# An antibody Fv against a Xanthomonadaceae hydrolase

The target is a metal-dependent hydrolase of the urease superfamily from Xanthomonadaceae, possibly a single domain of it. The binding site consists of a short loop and the helical surfaces around it.

Target sequence: MDRASGLAALNTVLTTRLASRTAIAVAVGVHPSQVSRIAAGHFKKLEGHALRVCKFAQNLLLQHGSEGNAQVEALGRKMLELVSSRPEVATALNVMLDAMLNQAPGGRLAGPRPG

Starting Fv: VH: EVQLVQSGAEVKKPGASVKVSCKASGYTIANYAMYWVRQAPGQGLEWIGEIDPRFDVKNFNEKFKSRATLTVDTSTSTAYLELSSLRSEDTAVYYCARNAALEYWGQGTLVTVSS VL: DIQMTQSPSSLSASVGDRVTITCKASQNIYSELAWFQQKPGKAPKGLIYSATTLQSGVPSRFSGSGSGTDFTLTISSLQPEDFATYYCQQYYDDDLTFGQGTKVEIK

The two are predicted to dock like this:
Amino acid sequence: MDRASGLAALNTVLTTRLASRTAIAVAVGVHPSQVSRIAAGHFKKLEGHALRVCKFAQNLLLQHGSEGNAQVEALGRKMLELVSSRPEVATALNVMLDAMLNQAPGGRLAGPRPG
Amino acid sequence: EVQLVQSGAEVKKPGASVKVSCKASGYTIANYAMYWVRQAPGQGLEWIGEIDPRFDVKNFNEKFKSRATLTVDTSTSTAYLELSSLRSEDTAVYYCARNAALEYWGQGTLVTVSS
Amino acid sequence: DIQMTQSPSSLSASVGDRVTITCKASQNIYSELAWFQQKPGKAPKGLIYSATTLQSGVPSRFSGSGSGTDFTLTISSLQPEDFATYYCQQYYDDDLTFGQGTKVEIK
Repeated sequence: MDRASGLAALNTVLTTRLASRTAIAVAVGVHPSQVSRIAAGHFKKLEGHALRVCKFAQNLLLQHGSEGNAQVEALGRKMLELVSSRPEVATALNVMLDAMLNQAPGGRLAGPRPG
Repeated sequence: EVQLVQSGAEVKKPGASVKVSCKASGYTIANYAMYWVRQAPGQGLEWIGEIDPRFDVKNFNEKFKSRATLTVDTSTSTAYLELSSLRSEDTAVYYCARNAALEYWGQGTLVTVSS
Repeated sequence: DIQMTQSPSSLSASVGDRVTITCKASQNIYSELAWFQQKPGKAPKGLIYSATTLQSGVPSRFSGSGSGTDFTLTISSLQPEDFATYYCQQYYDDDLTFGQGTKVEIK
């Protein structure tokens, strides 16, 4: 982890309020003013307190992303259960999902190729 | 989906205490901070405090610090706000909200303090 | 604590108007600012966090700008459903504060 990515991770945690400054400070064992100093980039090298704080922030973002993946997994299991127990809704669900995936939002994820 | 479902309306006398519950579903309550906000009739939003169960960290608006107690029961996925020494000016709708810039909100709990 | 001052306290506008609401912090809060919409009898709804980032599902006519002490919420083309009260909130320090609110009325 370099200085730029560590600083980005910490500021992402703070700007999303995924953890407060006090929460980070308690978890890492530093004063909350150190979290603020580090977030402002007031350090030269990513070491000592700065490394510990930024590494904690990076790990917290990874855990948050992992929970988001678990939510997607839980949704997938729920959809399988629904279709298995009520196959009459499977066609309507598939049509709805196809329509949503074929819309052209700013963040289209599905490839253009027919599959 | 994330849902925060709060306890029902309460009527209290001055000097009493109230305990508002906020039951979380669709996520692990122990992994995120919970905010509490209130709104007196015809007034703006007022932050009361937050609890981060990950690190056992609580932050309070100084106005409420001596009267407010925040807890989380992870076994029931329920957060609690207890406000003591109630006054008529504590009459308000009380909201719980999850972190990430208050992304998810409970439906609100009206607490009426009548003398 | 950090005081948040919104301007104006209320405004009236027509459908299709560009609406601008400002929020001023009493000290540097960098970009740790959120905007909320609240309709009567409803819980607040998050619109923007980190000063400029739209919450999921928020229409693109809403935008946020600013950093430091001066922040702006803009509605590029006001719609009938945008009739509401808007709040800014700082979450830079551990004593979070809201602005006093701006009521937007549709003519």

All structures and binding outcomes here are computed predictions, and none has been measured in an assay. Binder residues are marked HC (heavy chain) or LC (light chain), and unmarked residues belong to the target. Numbering is sequential along each chain and follows no antibody scheme.

The target loop runs from R17 to S20. Initially the LC covers L14 to T16 and R21, the HC covers the loop and a largely nonpolar patch of A23, V26, A27 and F56, and both chains meet R17. Each step mutates the template, meaning the best design so far.

## Step 1: F to G at HC position 55

The verdict on F to G at HC position 55 is a predicted loss of binding. In CDR-H2, HC F55 rests against A23, A27 and F56. The glycine variant cannot be placed reliably on the target, plausibly because no ring remains to cover this patch. The template is unchanged.

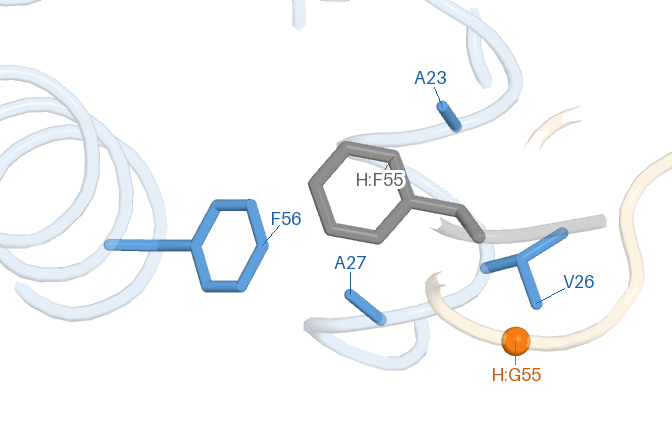
F to G at HC position 55 near target A23, A27 and F56, with the old side chain gray, the new residue orange and the target blue. Dashes in these pictures mark polar contacts in a single prediction; the text goes by what most predictions agree on, which may be fewer bonds.

## Step 2: R to K at HC position 54

Under R to K at HC position 54, the interface is predicted to weaken. HC R54, in CDR-H2, hydrogen bonds to the backbone of L18, whereas lysine yields no trustworthy binding geometry. Positive charge alone therefore seems insufficient, and arginine stays.

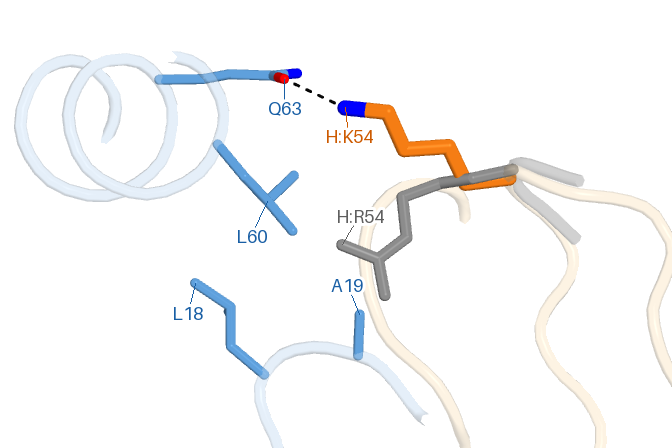
R to K at HC position 54, with target L18, A19, L60 and Q63.

## Step 3: Y to F at LC position 49

The modeled complex suggests that Y to F at LC position 49 leaves binding about the same. This framework tyrosine lies against T16, while phenylalanine finds no lasting partner. The Fv shifts and HC V57 leaves A23, apparently at little cost. The template keeps tyrosine.

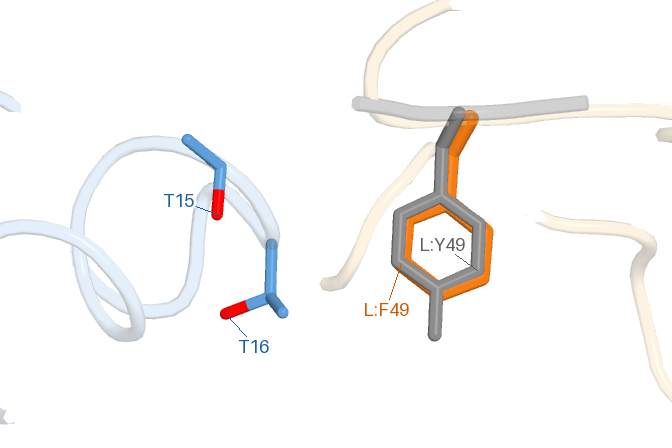
Y to F at LC position 49, with target T15 and T16.

## Step 4: F to Y at HC position 55

Consider F to Y at HC position 55, which is predicted to help binding. Tyrosine covers A23, A27 and F56 just as phenylalanine does. Its hydroxyl shows no new hydrogen bond to the target, so the contacts leave the gain unexplained. This variant becomes the template.

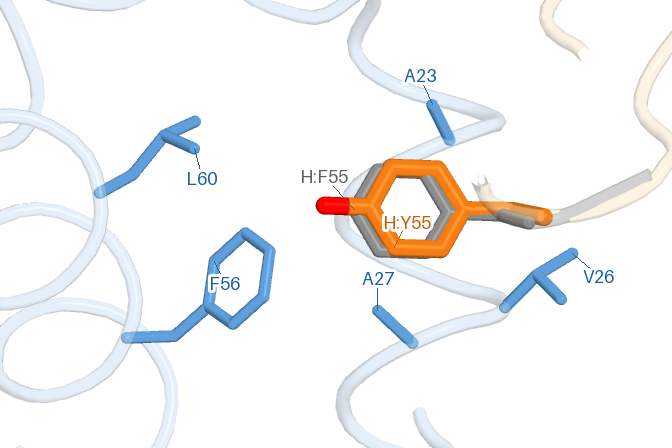
F to Y at HC position 55, with target A23, A27, F56 and L60.

## Step 5: A to G at HC position 100

Following A to G at HC position 100, the complex is predicted to be less stable. In CDR-H3, alanine only grazes T16 and R17, and glycine grazes these and L18. As the Fv shifts, HC N99 meets R17, but HC Y32 leaves L18 and the LC Y91 backbone loses its hydrogen bond to R17. Added loop flexibility may underlie the rearrangement. The mutation is set aside.

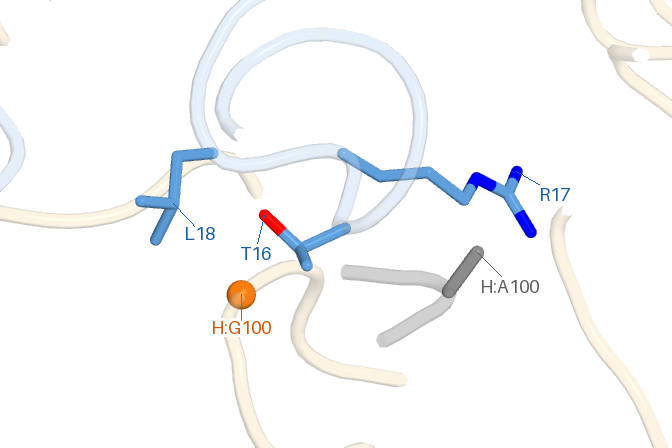
A to G at HC position 100 near target T16, R17 and L18, with the old binder overlaid on the new pose.

## Step 6: A to G at HC position 100 and Y to K at LC position 30

For A to G at HC position 100 together with Y to K at LC position 30, the computed verdict is an improved binder. Where alanine makes glancing contact, HC G100 now forms a backbone-to-backbone hydrogen bond with R17. In CDR-L1, LC Y30 has no steady partner, and its replacement lies near the like-charged R21.

The Fv moves, bringing LC Q89 into a hydrogen bond with R17 and HC Y32 against E67 and away from L18. R17 loses its salt bridge to HC E50 and its bond to the LC Y91 backbone. Since glycine alone fares worse, lysine appears to make the difference in this pairing, although its own contact does not explain why. Both mutations enter the template.

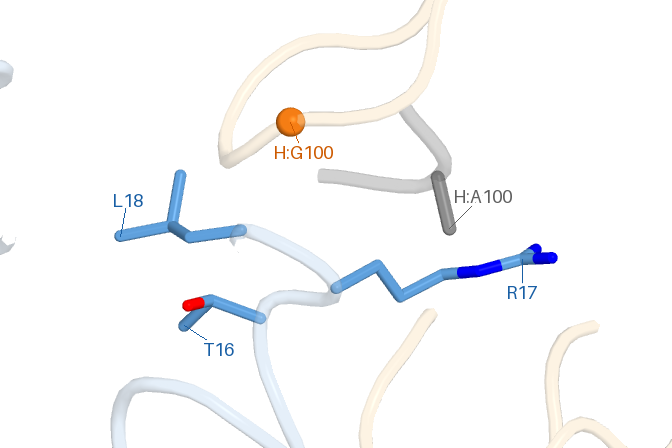
A to G at HC position 100 in the double mutant, near target T16, R17 and L18, with the old binder overlaid on the new pose.

## Step 7: V to L at HC position 57

With V to L at HC position 57, the interface is expected to be neither stronger nor weaker. Either side chain at this CDR-H2 position touches T22, A23 and V26. HC Y35 and HC N99 gain contacts with R17 without evident benefit, and the template stands.

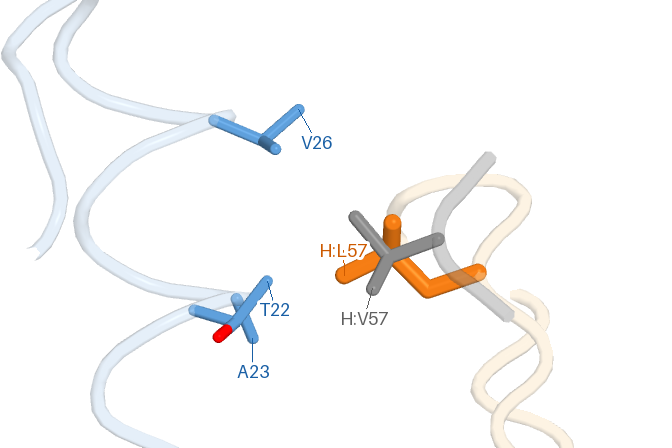
V to L at HC position 57, with target T22, A23 and V26.

## Step 8: A to F at HC position 101

The model suggests that A to F at HC position 101 loosens binding. This CDR-H3 residue keeps its backbone hydrogen bond to T16, and the ring adds packing against T16, L18, L61 and H64. HC Y32 regains L18, but HC G100 loses its bond to R17. Accommodating the ring may cost more than the packing returns, and alanine stays.

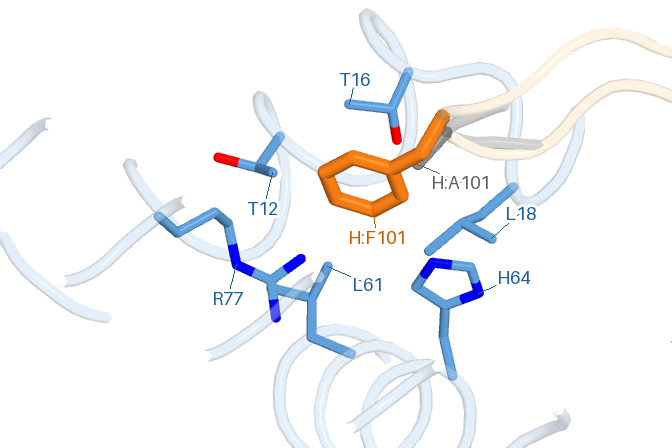
A to F at HC position 101, with target T16, L18, L61 and H64.

## Step 9: S to D at LC position 50

Take S to D at LC position 50, which is predicted to hurt binding greatly. Both residues sit against T15 from CDR-L2, but with aspartate the Fv shifts. HC G100 loses its bond to R17, LC Y49 leaves T16, and LC K30 moves away from R21. A likely cause is the cost of partly burying a carboxylate. The mutation is dropped.

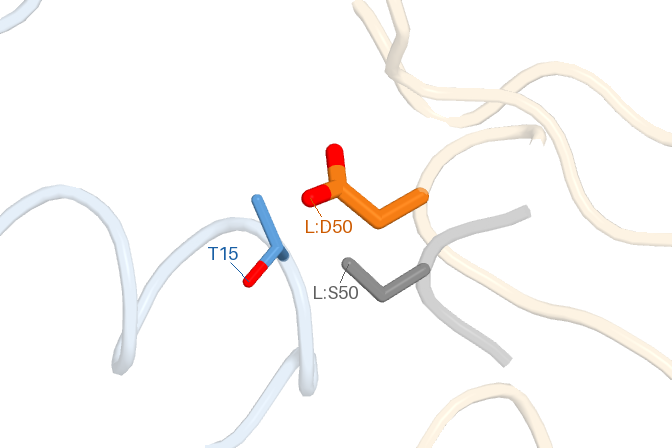
S to D at LC position 50, with target T15.

## Step 10: R to K at HC position 54 and G to K at HC position 100

After R to K at HC position 54 and G to K at HC position 100, the modeled complex is far less stable. The respective hydrogen bonds to L18 and R17 vanish, leaving HC K54 brushing L60 and Q63, and HC K100 brushing T16 and R17. In the shifted complex HC Y35 engages R17, while HC A101 loses its bond to T16. The blame cannot be divided between the mutations, and neither is kept.

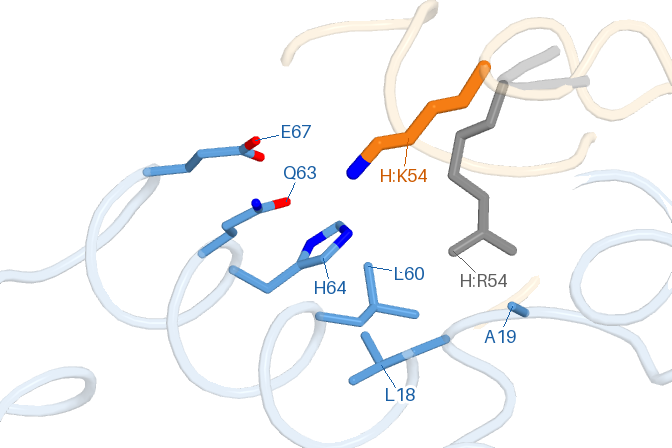
R to K at HC position 54 in the double mutant, with target L18, L60 and Q63.

## Step 11: V to A at HC position 57

The verdict on V to A at HC position 57 is better predicted binding. Alanine gives up T22 but retains A23 and V26. Nearby, HC N59 settles against T22, HC D52 meets A23, and HC E50 hydrogen bonds to S20. The smaller side chain may let CDR-H2 seat more closely, outweighing the hydrogen bonds lost from HC Y32 to E67, HC G100 to R17 and HC A101 to T16. Alanine joins the template.

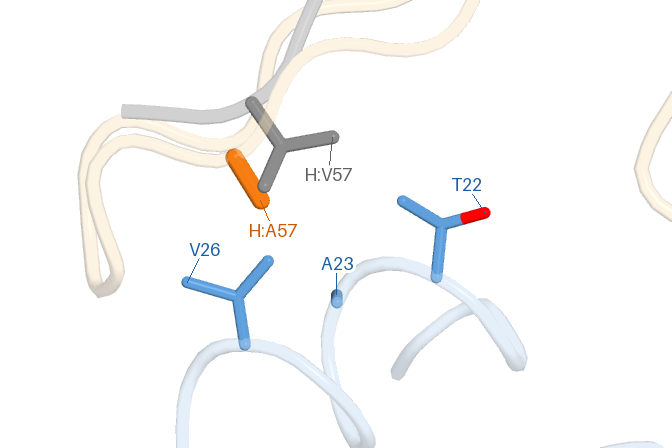
V to A at HC position 57, with target T22, A23 and V26.

## Step 12: N to R at HC position 31

Under N to R at HC position 31, the computed interface is about as strong as before. The CDR-H1 asparagine scarcely reaches H64, and arginine makes no persistent contact, so little seems to be at stake. Asparagine stays.

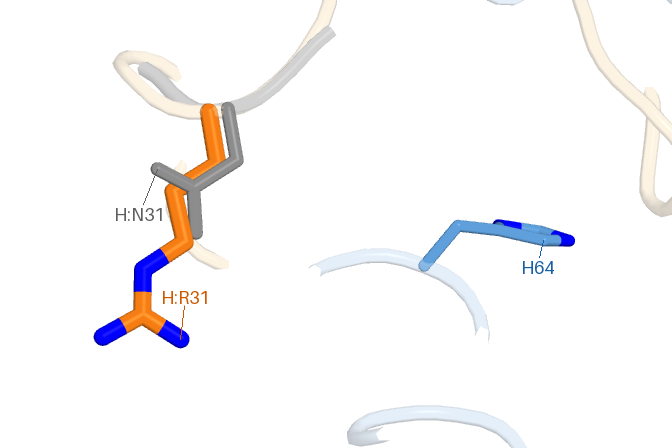
N to R at HC position 31, with target H64.

## Step 13: Y to W at LC position 92

Modeling indicates that Y to W at LC position 92 loosens binding. Either CDR-L3 residue lies against R21 and hydrogen bonds to it through the backbone. However, LC K30 loses the hydrogen bond it makes to N11 in the template, perhaps disturbed by the larger ring. Tyrosine is retained.

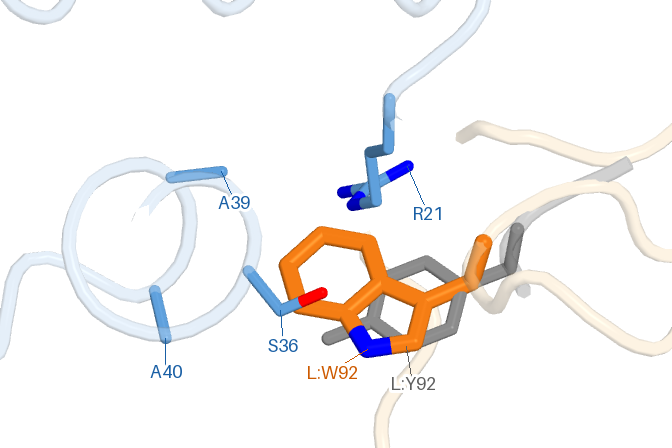
Y to W at LC position 92, with target R21, S36, A39 and A40.

## Step 14: T to R at HC position 28

Consider T to R at HC position 28, which leaves predicted binding essentially unchanged. Neither side chain at this CDR-H1 position engages the target consistently, and the template stands.

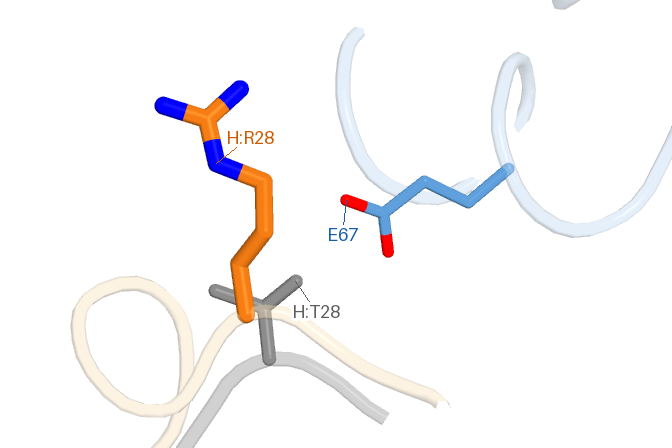
T to R at HC position 28, with target E67.

## Step 15: R to M at HC position 54

Following R to M at HC position 54, the complex is expected to be far less stable. The methionine side chain cannot donate arginine's hydrogen bond to the L18 backbone, and no dependable pose emerges. Together with the lysine result, this suggests a need for the guanidinium group itself. Arginine stays.

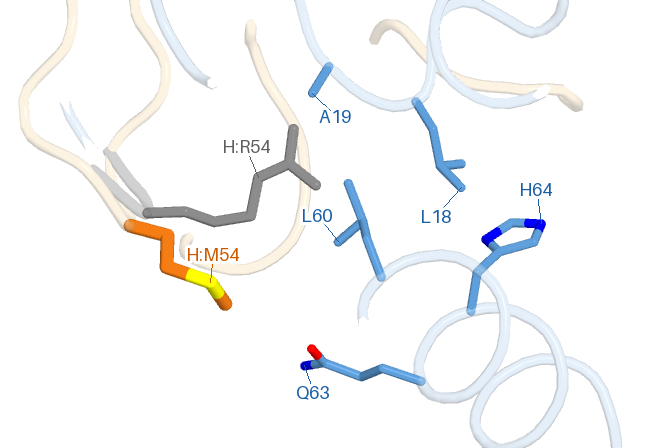
R to M at HC position 54, with target L18, A19, L60 and H64.

## Step 16: N to R at HC position 31 and A to L at HC position 57

For N to R at HC position 31 with A to L at HC position 57, the predicted verdict is an impaired binder. HC R31 trades a marginal contact with H64 for a salt bridge to E67, and HC L57 reaches T22 as well as A23 and V26. HC Y32 and HC A101 gain contacts, but those that HC E50, HC D52 and HC N59 acquire in step 11 disappear. Because the arginine alone is neutral, leucine's bulk is the likelier cause. Neither mutation is kept.

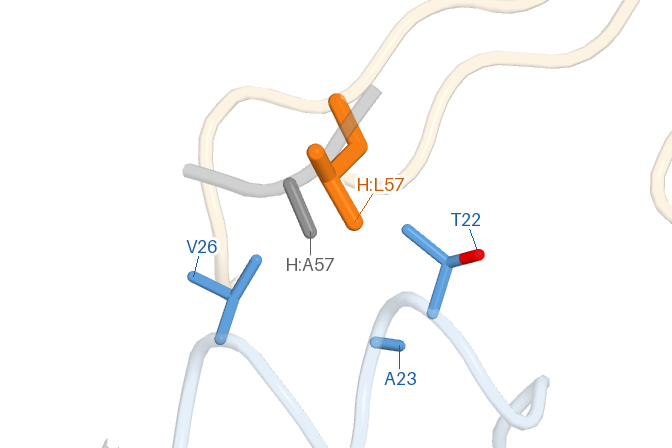
A to L at HC position 57 in the double mutant, with target T22, A23 and V26.

## Step 17: E to R at HC position 50

With E to R at HC position 50, the modeled interface becomes weaker. The CDR-H2 glutamate hydrogen bonds to S20, which arginine merely skims. New hydrogen bonds from HC N59 and LC D94 to T22 apparently do not compensate, and a positive charge may be unwelcome near R17. Glutamate stays.

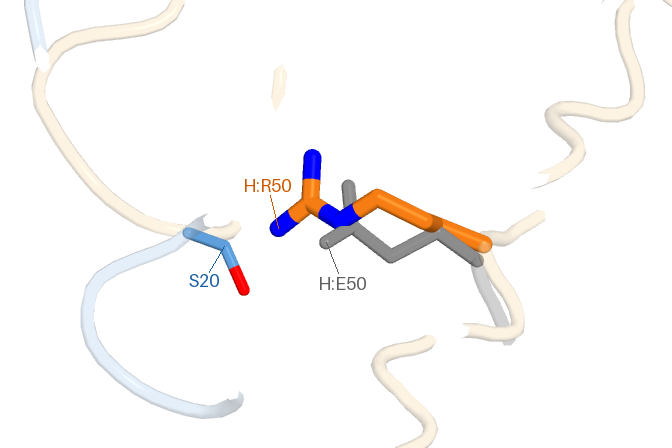
E to R at HC position 50, with target S20.

## The resulting design

The best design is the template from step 11, carrying HC Y55, HC A57, HC G100 and LC K30. It is predicted to bind far better than the starting Fv, with moderate confidence in the modeled interface.

Final Fv: VH: EVQLVQSGAEVKKPGASVKVSCKASGYTIANYAMYWVRQAPGQGLEWIGEIDPRYDAKNFNEKFKSRATLTVDTSTSTAYLELSSLRSEDTAVYYCARNGALEYWGQGTLVTVSS VL: DIQMTQSPSSLSASVGDRVTITCKASQNIKSELAWFQQKPGKAPKGLIYSATTLQSGVPSRFSGSGSGTDFTLTISSLQPEDFATYYCQQYYDDDLTFGQGTKVEIK

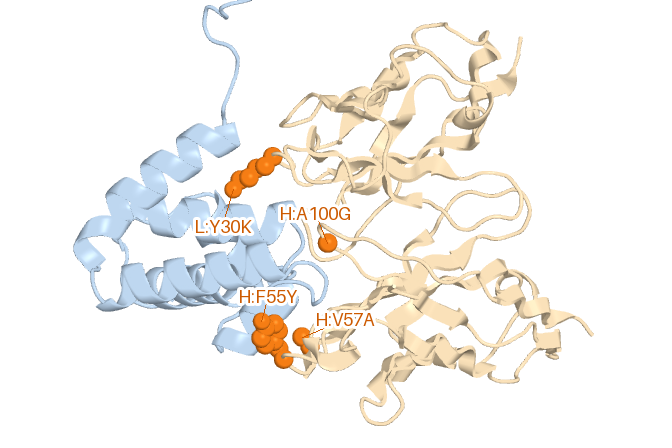
The final complex, with the target pale blue, the binder pale orange and the side chains that differ from the start as orange spheres.

## What the target asks of a binder

The predictions favor a closely seated CDR-H2. It needs arginine at HC position 54 for the L18 backbone, an aromatic ring (preferably tyrosine) at HC position 55 over A23, A27 and F56, a small alanine at HC position 57, and glutamate at HC position 50 for S20. They also favor HC G100 when accompanied by LC K30.

On the other side of the site, LC Y92 holds R21 and the small, neutral LC S50 suits T15. LC E32 pairs with R21, LC Q89 and LC Y91 engage R17, and LC D94 bonds to T22, although no mutation tests these residues.

The predictions disfavor replacing HC R54, removing the ring at HC position 55, making LC position 50 negative or HC position 50 positive, and adding aromatic bulk at HC position 101 or LC position 92. A lone arginine at the periphery, at HC position 28 or 31, brings no expected gain.